Substitutions in a minibinder against ferrous iron transport protein A from Lactobacillales

Target sequence: MYLAMLTKGETGTIARLVGSKQIVKRLTDLGFVPGAEITVRNELAGDLIVDLKGTRLALNRSMAMHILLR

Starting binder sequence: MPSFDLIFVLFSPGGQLVMVRVVVTLESIEVEVFGEGLEFSEEELEELRKWFYKRLKAAAEEVEDEELREFVLDNLDEITEKQIEAIKEVMEQ

This is the structural model for those sequences.
Amino acid sequence: MYLAMLTKGETGTIARLVGSKQIVKRLTDLGFVPGAEITVRNELAGDLIVDLKGTRLALNRSMAMHILLR
Amino acid sequence: MPSFDLIFVLFSPGGQLVMVRVVVTLESIEVEVFGEGLEFSEEELEELRKWFYKRLKAAAEEVEDEELREFVLDNLDEITEKQIEAIKEVMEQ
Repeated sequence: MYLAMLTKGETGTIARLVGSKQIVKRLTDLGFVPGAEITVRNELAGDLIVDLKGTRLALNRSMAMHILLR
Repeated sequence: MPSFDLIFVLFSPGGQLVMVRVVVTLESIEVEVFGEGLEFSEEELEELRKWFYKRLKAAAEEVEDEELREFVLDNLDEITEKQIEAIKEVMEQ
């Protein structure tokens, strides 16, 4: 299940990232790691605002499709 | 001093990773862009401007500090303009 499929108030656990080495490295550096919990604060058509380890992030739908949940 | 700190993470239309960090306090608006090989047309930049505005507004509405919340909401256009200018500067490198 992709992160882009979550809606407001839902929490998911990251299973893995998909994408190039550079993309995976940058997302990993931001805290997108297997086992991390991510909570959706706002959603509009797959574009998300999320909380991850105390950091608030705005992701577009394309980016959220690179993050798989358990 | 309370701060509004939001990191935008997206793919450009050309598939490049773009990260834009916005930090707002009552004393400053700071924007930083991370990205390589960024390519946006003027039309794509206008769509991105609208997206930044909507996401900033949604995030700002959840700020607990009333004074900071009002400041961010009153300055959405300025913050968004700074985001787009910062992207253009990176594209020109």

All structures and binding outcomes described here are computed predictions, and none has been measured.

1. With the starting binder as the reference, does F8M, in its first strand, help binding, hurt it or make no difference? It is predicted to hurt. Methionine rests against target A58 just as phenylalanine does, so this contact does not explain the drop. Elsewhere the changes are mixed: binder F4, D5 and I7 gain contacts, while binder F11, L17 and R55 lose their packing against target S62, M63 and I49, respectively.

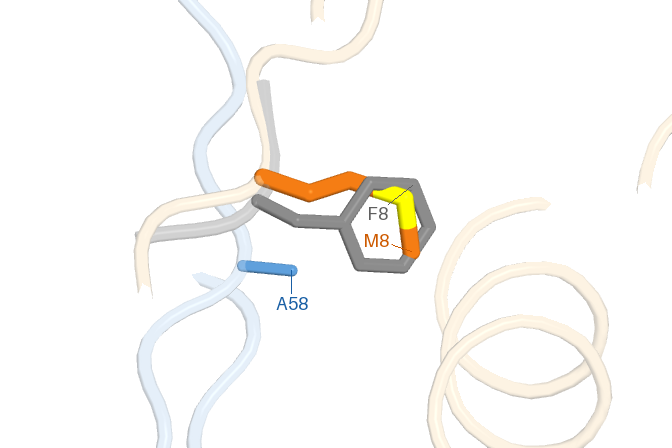
F8M beside target A58, with the old side chain in gray, the new one in orange and the target in blue. These views use one predicted model apiece and draw its polar contacts as dashes; the text counts only contacts that most of the models share.

2. Is W51H, in the binder's first helix, likely to make it stickier toward the target? No, it is predicted to be far less sticky. Tryptophan hydrogen bonds to target D47 and lies against D47, L59 and N60, whereas histidine only grazes D47. The smaller ring probably cannot cover this patch, and a new salt bridge from binder R55 to target D47 does not make up the loss.

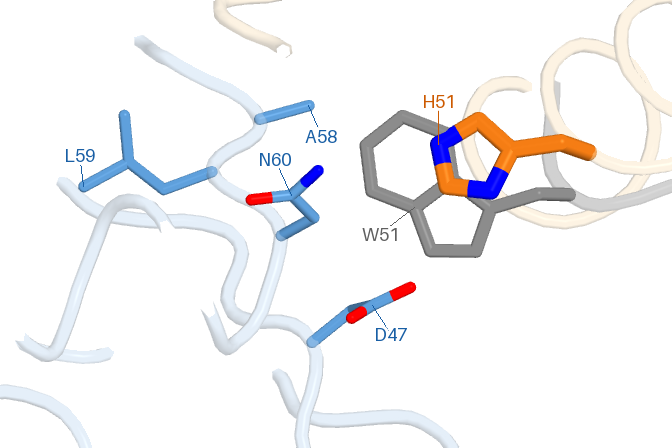
W51H with target D47, A58, L59 and N60.

3. Should the candidate with F11P, in the first strand, keep, gain or lose binding? It is expected to lose a great deal. Phenylalanine packs against I23, S62, M63 and H66 on the target's helices, and proline retains only M63. Losing the broad aromatic surface is a likely cause, though proline also lacks a backbone NH and may distort the strand.

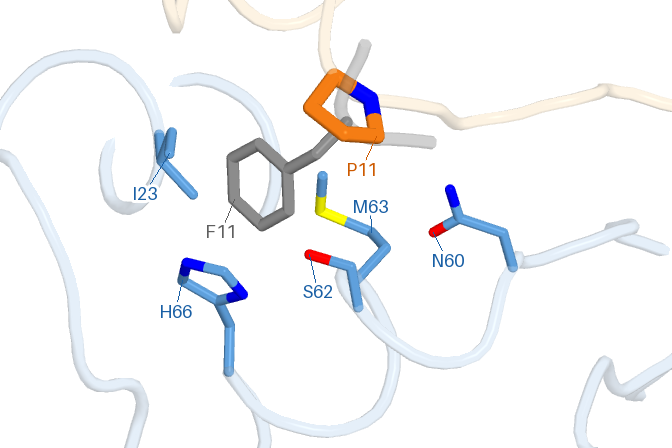
F11P with target I23, N60, S62, M63 and H66.

4. True or false: the W51N candidate binds less tightly than the reference? True, according to the prediction. Asparagine makes no lasting contact with the target, giving up tryptophan's hold on D47, L59 and N60. Along the same helix, binder K54, R55 and A58 gain interactions with target L44, D47 and N42, respectively, which may be why the loss is milder than with histidine.

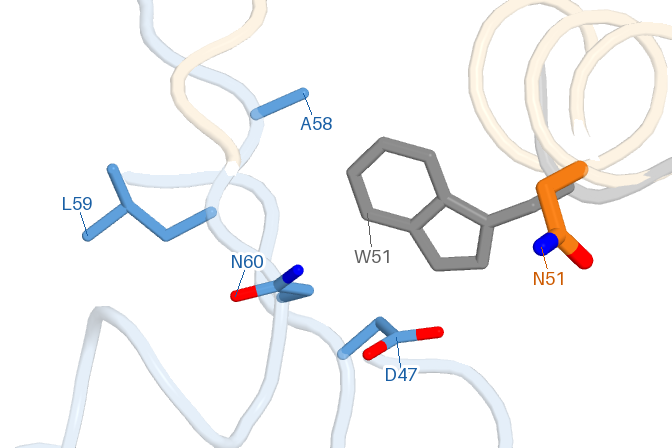
W51N with target D47, A58, L59 and N60.

5. How does F8I rate: helpful, harmful or neutral? Very harmful, in the prediction. The reference packs F8 against target A58, but the isoleucine candidate cannot be placed reliably on the target, so there are no new contacts to compare. Since methionine also fares poorly here, hydrophobicity alone seems insufficient, and the shape of the aromatic ring may matter.

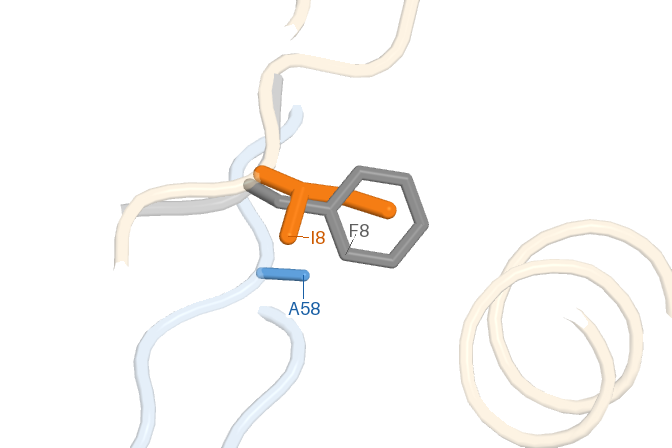
F8I beside target A58.

6. Is L6W, in the first strand, likely to tighten the binder's grip? No, the computed grip is much weaker. Leucine sits against target strand residues R56, L57 and A58. Tryptophan keeps R56 and L57 but trades A58 for I49, while binder R55 leaves target I49 and forms a salt bridge with D47. The bulky ring may fit awkwardly where binder and target strands pair.

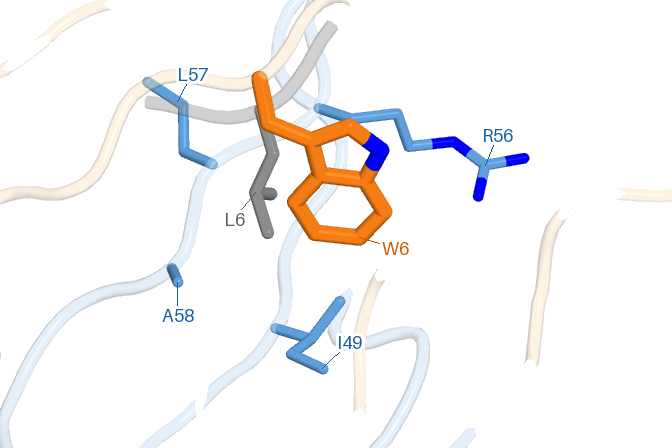
L6W with target I49, R56, L57 and A58.

7. Would you expect the W51K candidate to keep, gain or lose binding? It is predicted to lose heavily, and no trustworthy bound arrangement emerges. Lysine might seem a good partner for the target's acidic D47, but it has no flat ring to lay against L59 and N60. Together with histidine and asparagine, it suggests that a polar group cannot replace tryptophan's broad surface.

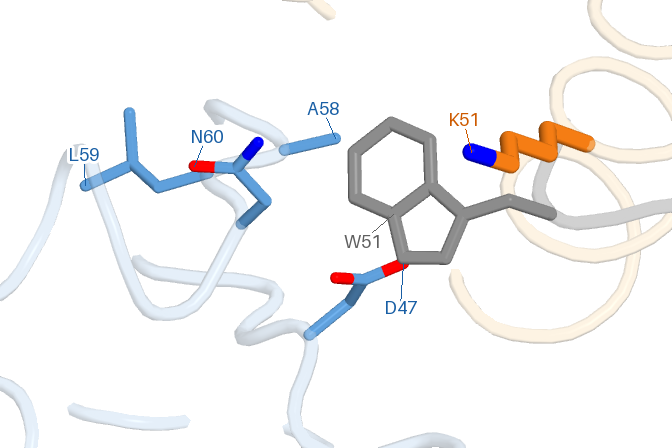
W51K with target D47, A58, L59 and N60.

8. True or false: V9L, in the first strand, loosens binding relative to the reference? False; predicted binding is tighter, and this candidate becomes the reference. Leucine keeps valine's contacts with target L30, L59 and M63 and also reaches F32 and L57. Its backbone still hydrogen bonds to target A58 and now to N60 as well. The longer side chain probably fills this hydrophobic pocket better, although new interactions of binder R55 with target L44 and D47 may contribute.

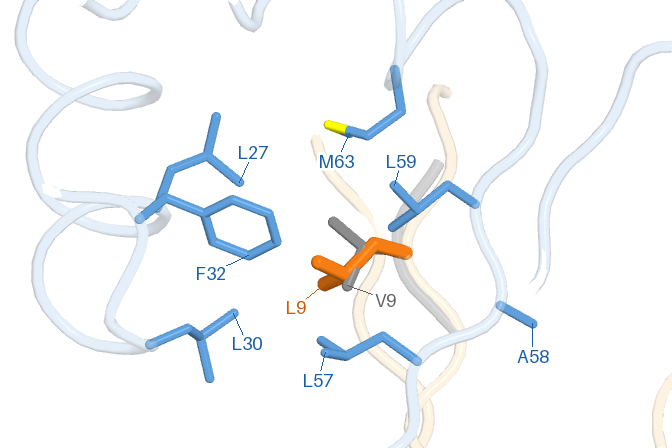
V9L with target L27, L30, F32, L57, A58, L59 and M63.

9. Does R55W, in the first helix, help, hurt or leave binding alone? It is computed to be about neutral and is not carried forward. Arginine forms a salt bridge with target D47 and a hydrogen bond to the backbone of L44. Tryptophan instead spreads over target N42, E43, L44, D47, L48 and I49. The wider packing may just offset the lost polar interactions, which include the backbone hydrogen bond from binder L9 to target N60.

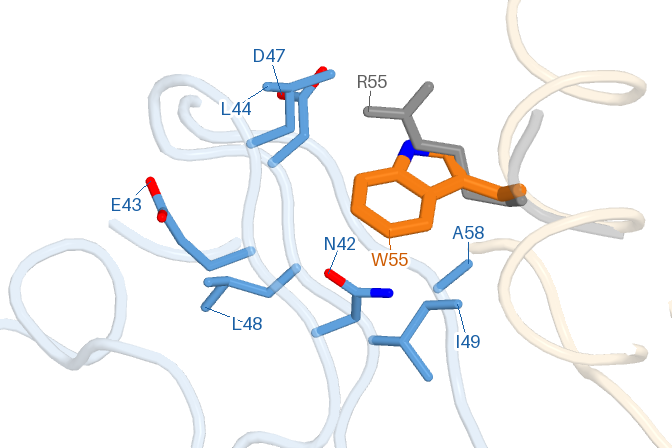
R55W with target N42, E43, L44, D47, L48, I49 and A58.

10. Is L9E likely to make the binder stickier? No, it is predicted to be much less sticky, with no dependable placement on the target. In the reference, binder L9 is surrounded by target L30, F32, L57, L59 and M63. Burying glutamate there would strip water from a charged group without offering it a partner, a plausible reason for the loss.

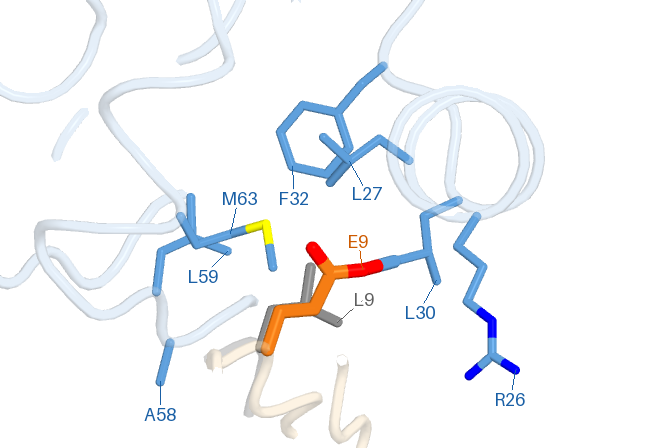
L9E with target R26, L27, L30, F32, A58, L59 and M63.

11. Is binding expected to be kept, gained or lost with L9Y? Lost, by a wide predicted margin. The modelled complex is too uncertain to show what tyrosine touches. Its rigid ring may be too large for the pocket around target L30, L59 and M63, and its hydroxyl too polar. Taken with valine and glutamate, this points to a site suited to a nonpolar side chain of about leucine's size.

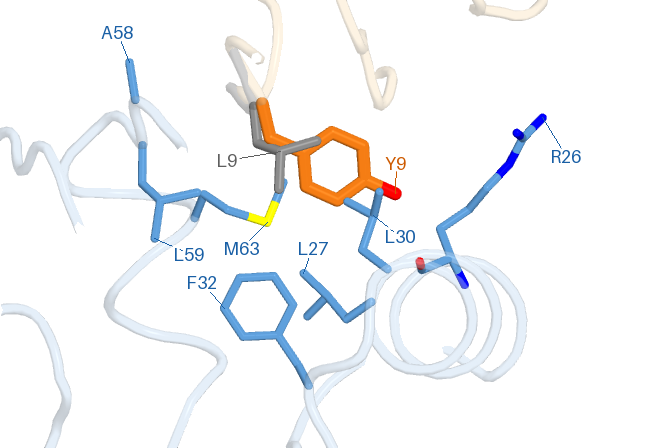
L9Y with target R26, L27, L30, F32, A58, L59 and M63.

12. True or false: the candidate with M19Q, in the second strand, binds less tightly than the reference? False; it is predicted to bind more tightly, so M19Q joins V9L in the reference. Glutamine preserves methionine's packing against target L30 and adds a hydrogen bond to target R26. An amide on a side chain of similar length seems to suit this partly polar spot. Meanwhile, binder R55 exchanges its target L44 contacts and D47 salt bridge for a hydrogen bond to N42.

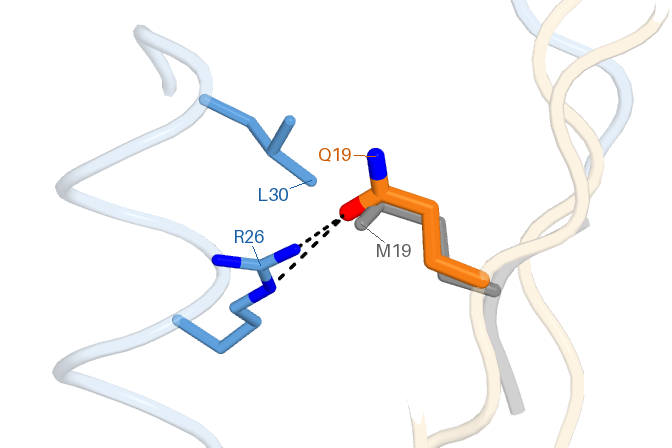
M19Q with target R26 and L30.

13. How does R55W rate now that the binder carries Q19: helpful, harmful or neutral? This time it is predicted to be harmful. Arginine here hydrogen bonds to target N42 and the backbone of D47, while tryptophan offers only packing, against N42, E43, L44, D47 and I49. The arginine being replaced has different partners than in candidate 9, which may explain why an even trade becomes a loss.

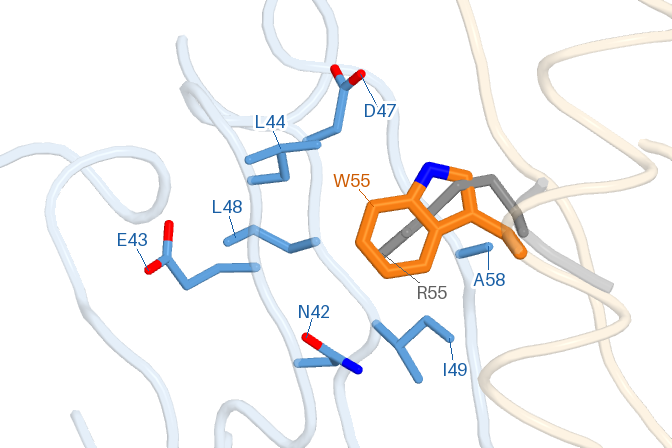
R55W with target N42, E43, L44, D47, L48, I49 and A58.

14. Is L6R likely to make the binder hold the target more firmly? No, the predicted hold is far weaker, and the binding position is left uncertain. Leucine lies against target R56 and L57, so arginine would bring a positive charge close to another and might spoil the packing. As tryptophan also does badly, a compact nonpolar side chain appears to suit this position.

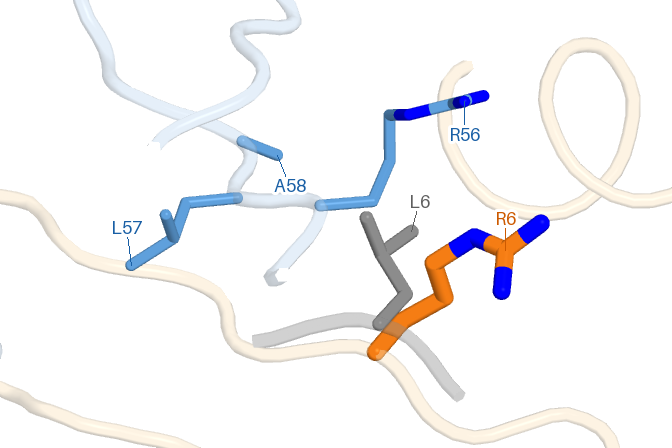
L6R with target R56, L57 and A58.

15. Should the candidate with F34I, in the third strand, keep, gain or lose binding? It is expected to keep about the same binding, and the reference retains F34. Either side chain only brushes target R26, which suggests a peripheral position. Binder L9 loses touch with target F32 and L57, and binder R55 shifts from target N42 toward L44 and a D47 salt bridge, with no clear net effect.

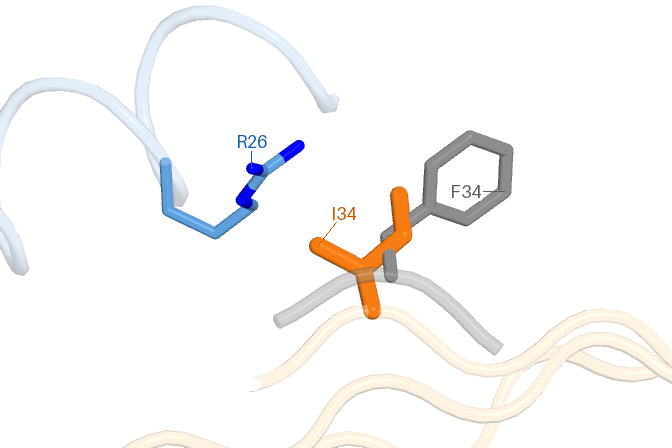
F34I beside target R26.

16. True or false: L10H, in the first strand, weakens binding compared with the reference? False; computed binding is stronger, and the substitution is kept. Leucine only skims target M63, whereas histidine packs against target N60 and hydrogen bonds to it. The backbone of binder F11 gains a hydrogen bond to N60 too. Securing this polar loop residue apparently outweighs the contacts that binder L9 loses with target F32 and L57.

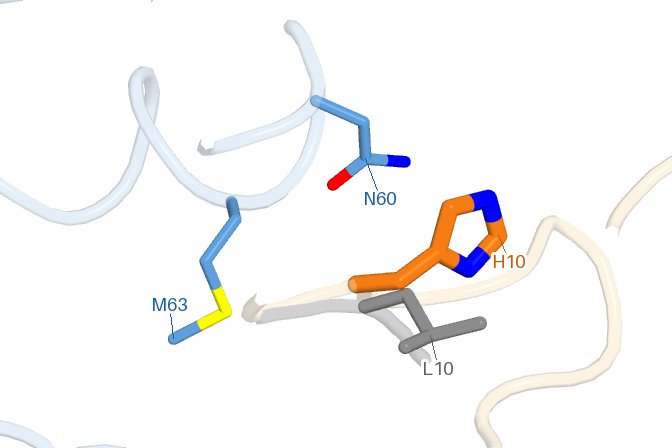
L10H with target N60 and M63.

The best design overall is candidate 16, which carries V9L, L10H and M19Q. Its predicted binding is far better than that of the starting binder, and its interface is modelled with confidence.

Final binder sequence: MPSFDLIFLHFSPGGQLVQVRVVVTLESIEVEVFGEGLEFSEEELEELRKWFYKRLKAAAEEVEDEELREFVLDNLDEITEKQIEAIKEVMEQ

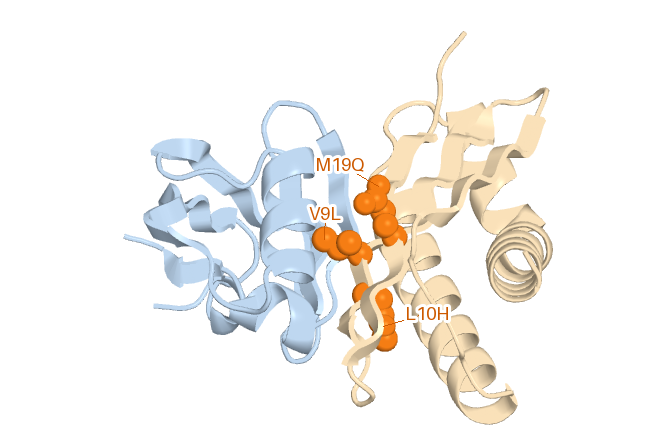
The whole final complex, with the target in pale blue, the binder in pale orange and the side chains that differ from the start as orange spheres.

The predictions favor a binder whose first strand pairs with the target, through backbone hydrogen bonds from binder I7 and L9 to target R56, A58 and N60. Along that strand, they favor leucine at position 6 against target R56 and L57, phenylalanine at 8 over A58, and leucine at 9 in the pocket of L30, L59 and M63. Histidine at 10 supplies a hydrogen bond to target N60, and phenylalanine at 11 covers the target's helices, with binder L17 packing nearby.

Beyond that strand, the favored side chains combine packing with hydrogen bonding: binder Q19 at target R26 and L30, binder W51 at target D47, L59 and N60, and binder R55 at target N42, D47 and I49. Binder E62 also forms a salt bridge with target R41 in the final model, although no candidate tests its importance.

The predictions argue against charged or oversized side chains at binder positions 6 and 9, against removing the aromatic rings at 8 and 11, and against smaller polar replacements for W51. Tryptophan at 55 is at best neutral despite its wider reach, so touching more of the target is not by itself a reason to expect tighter binding.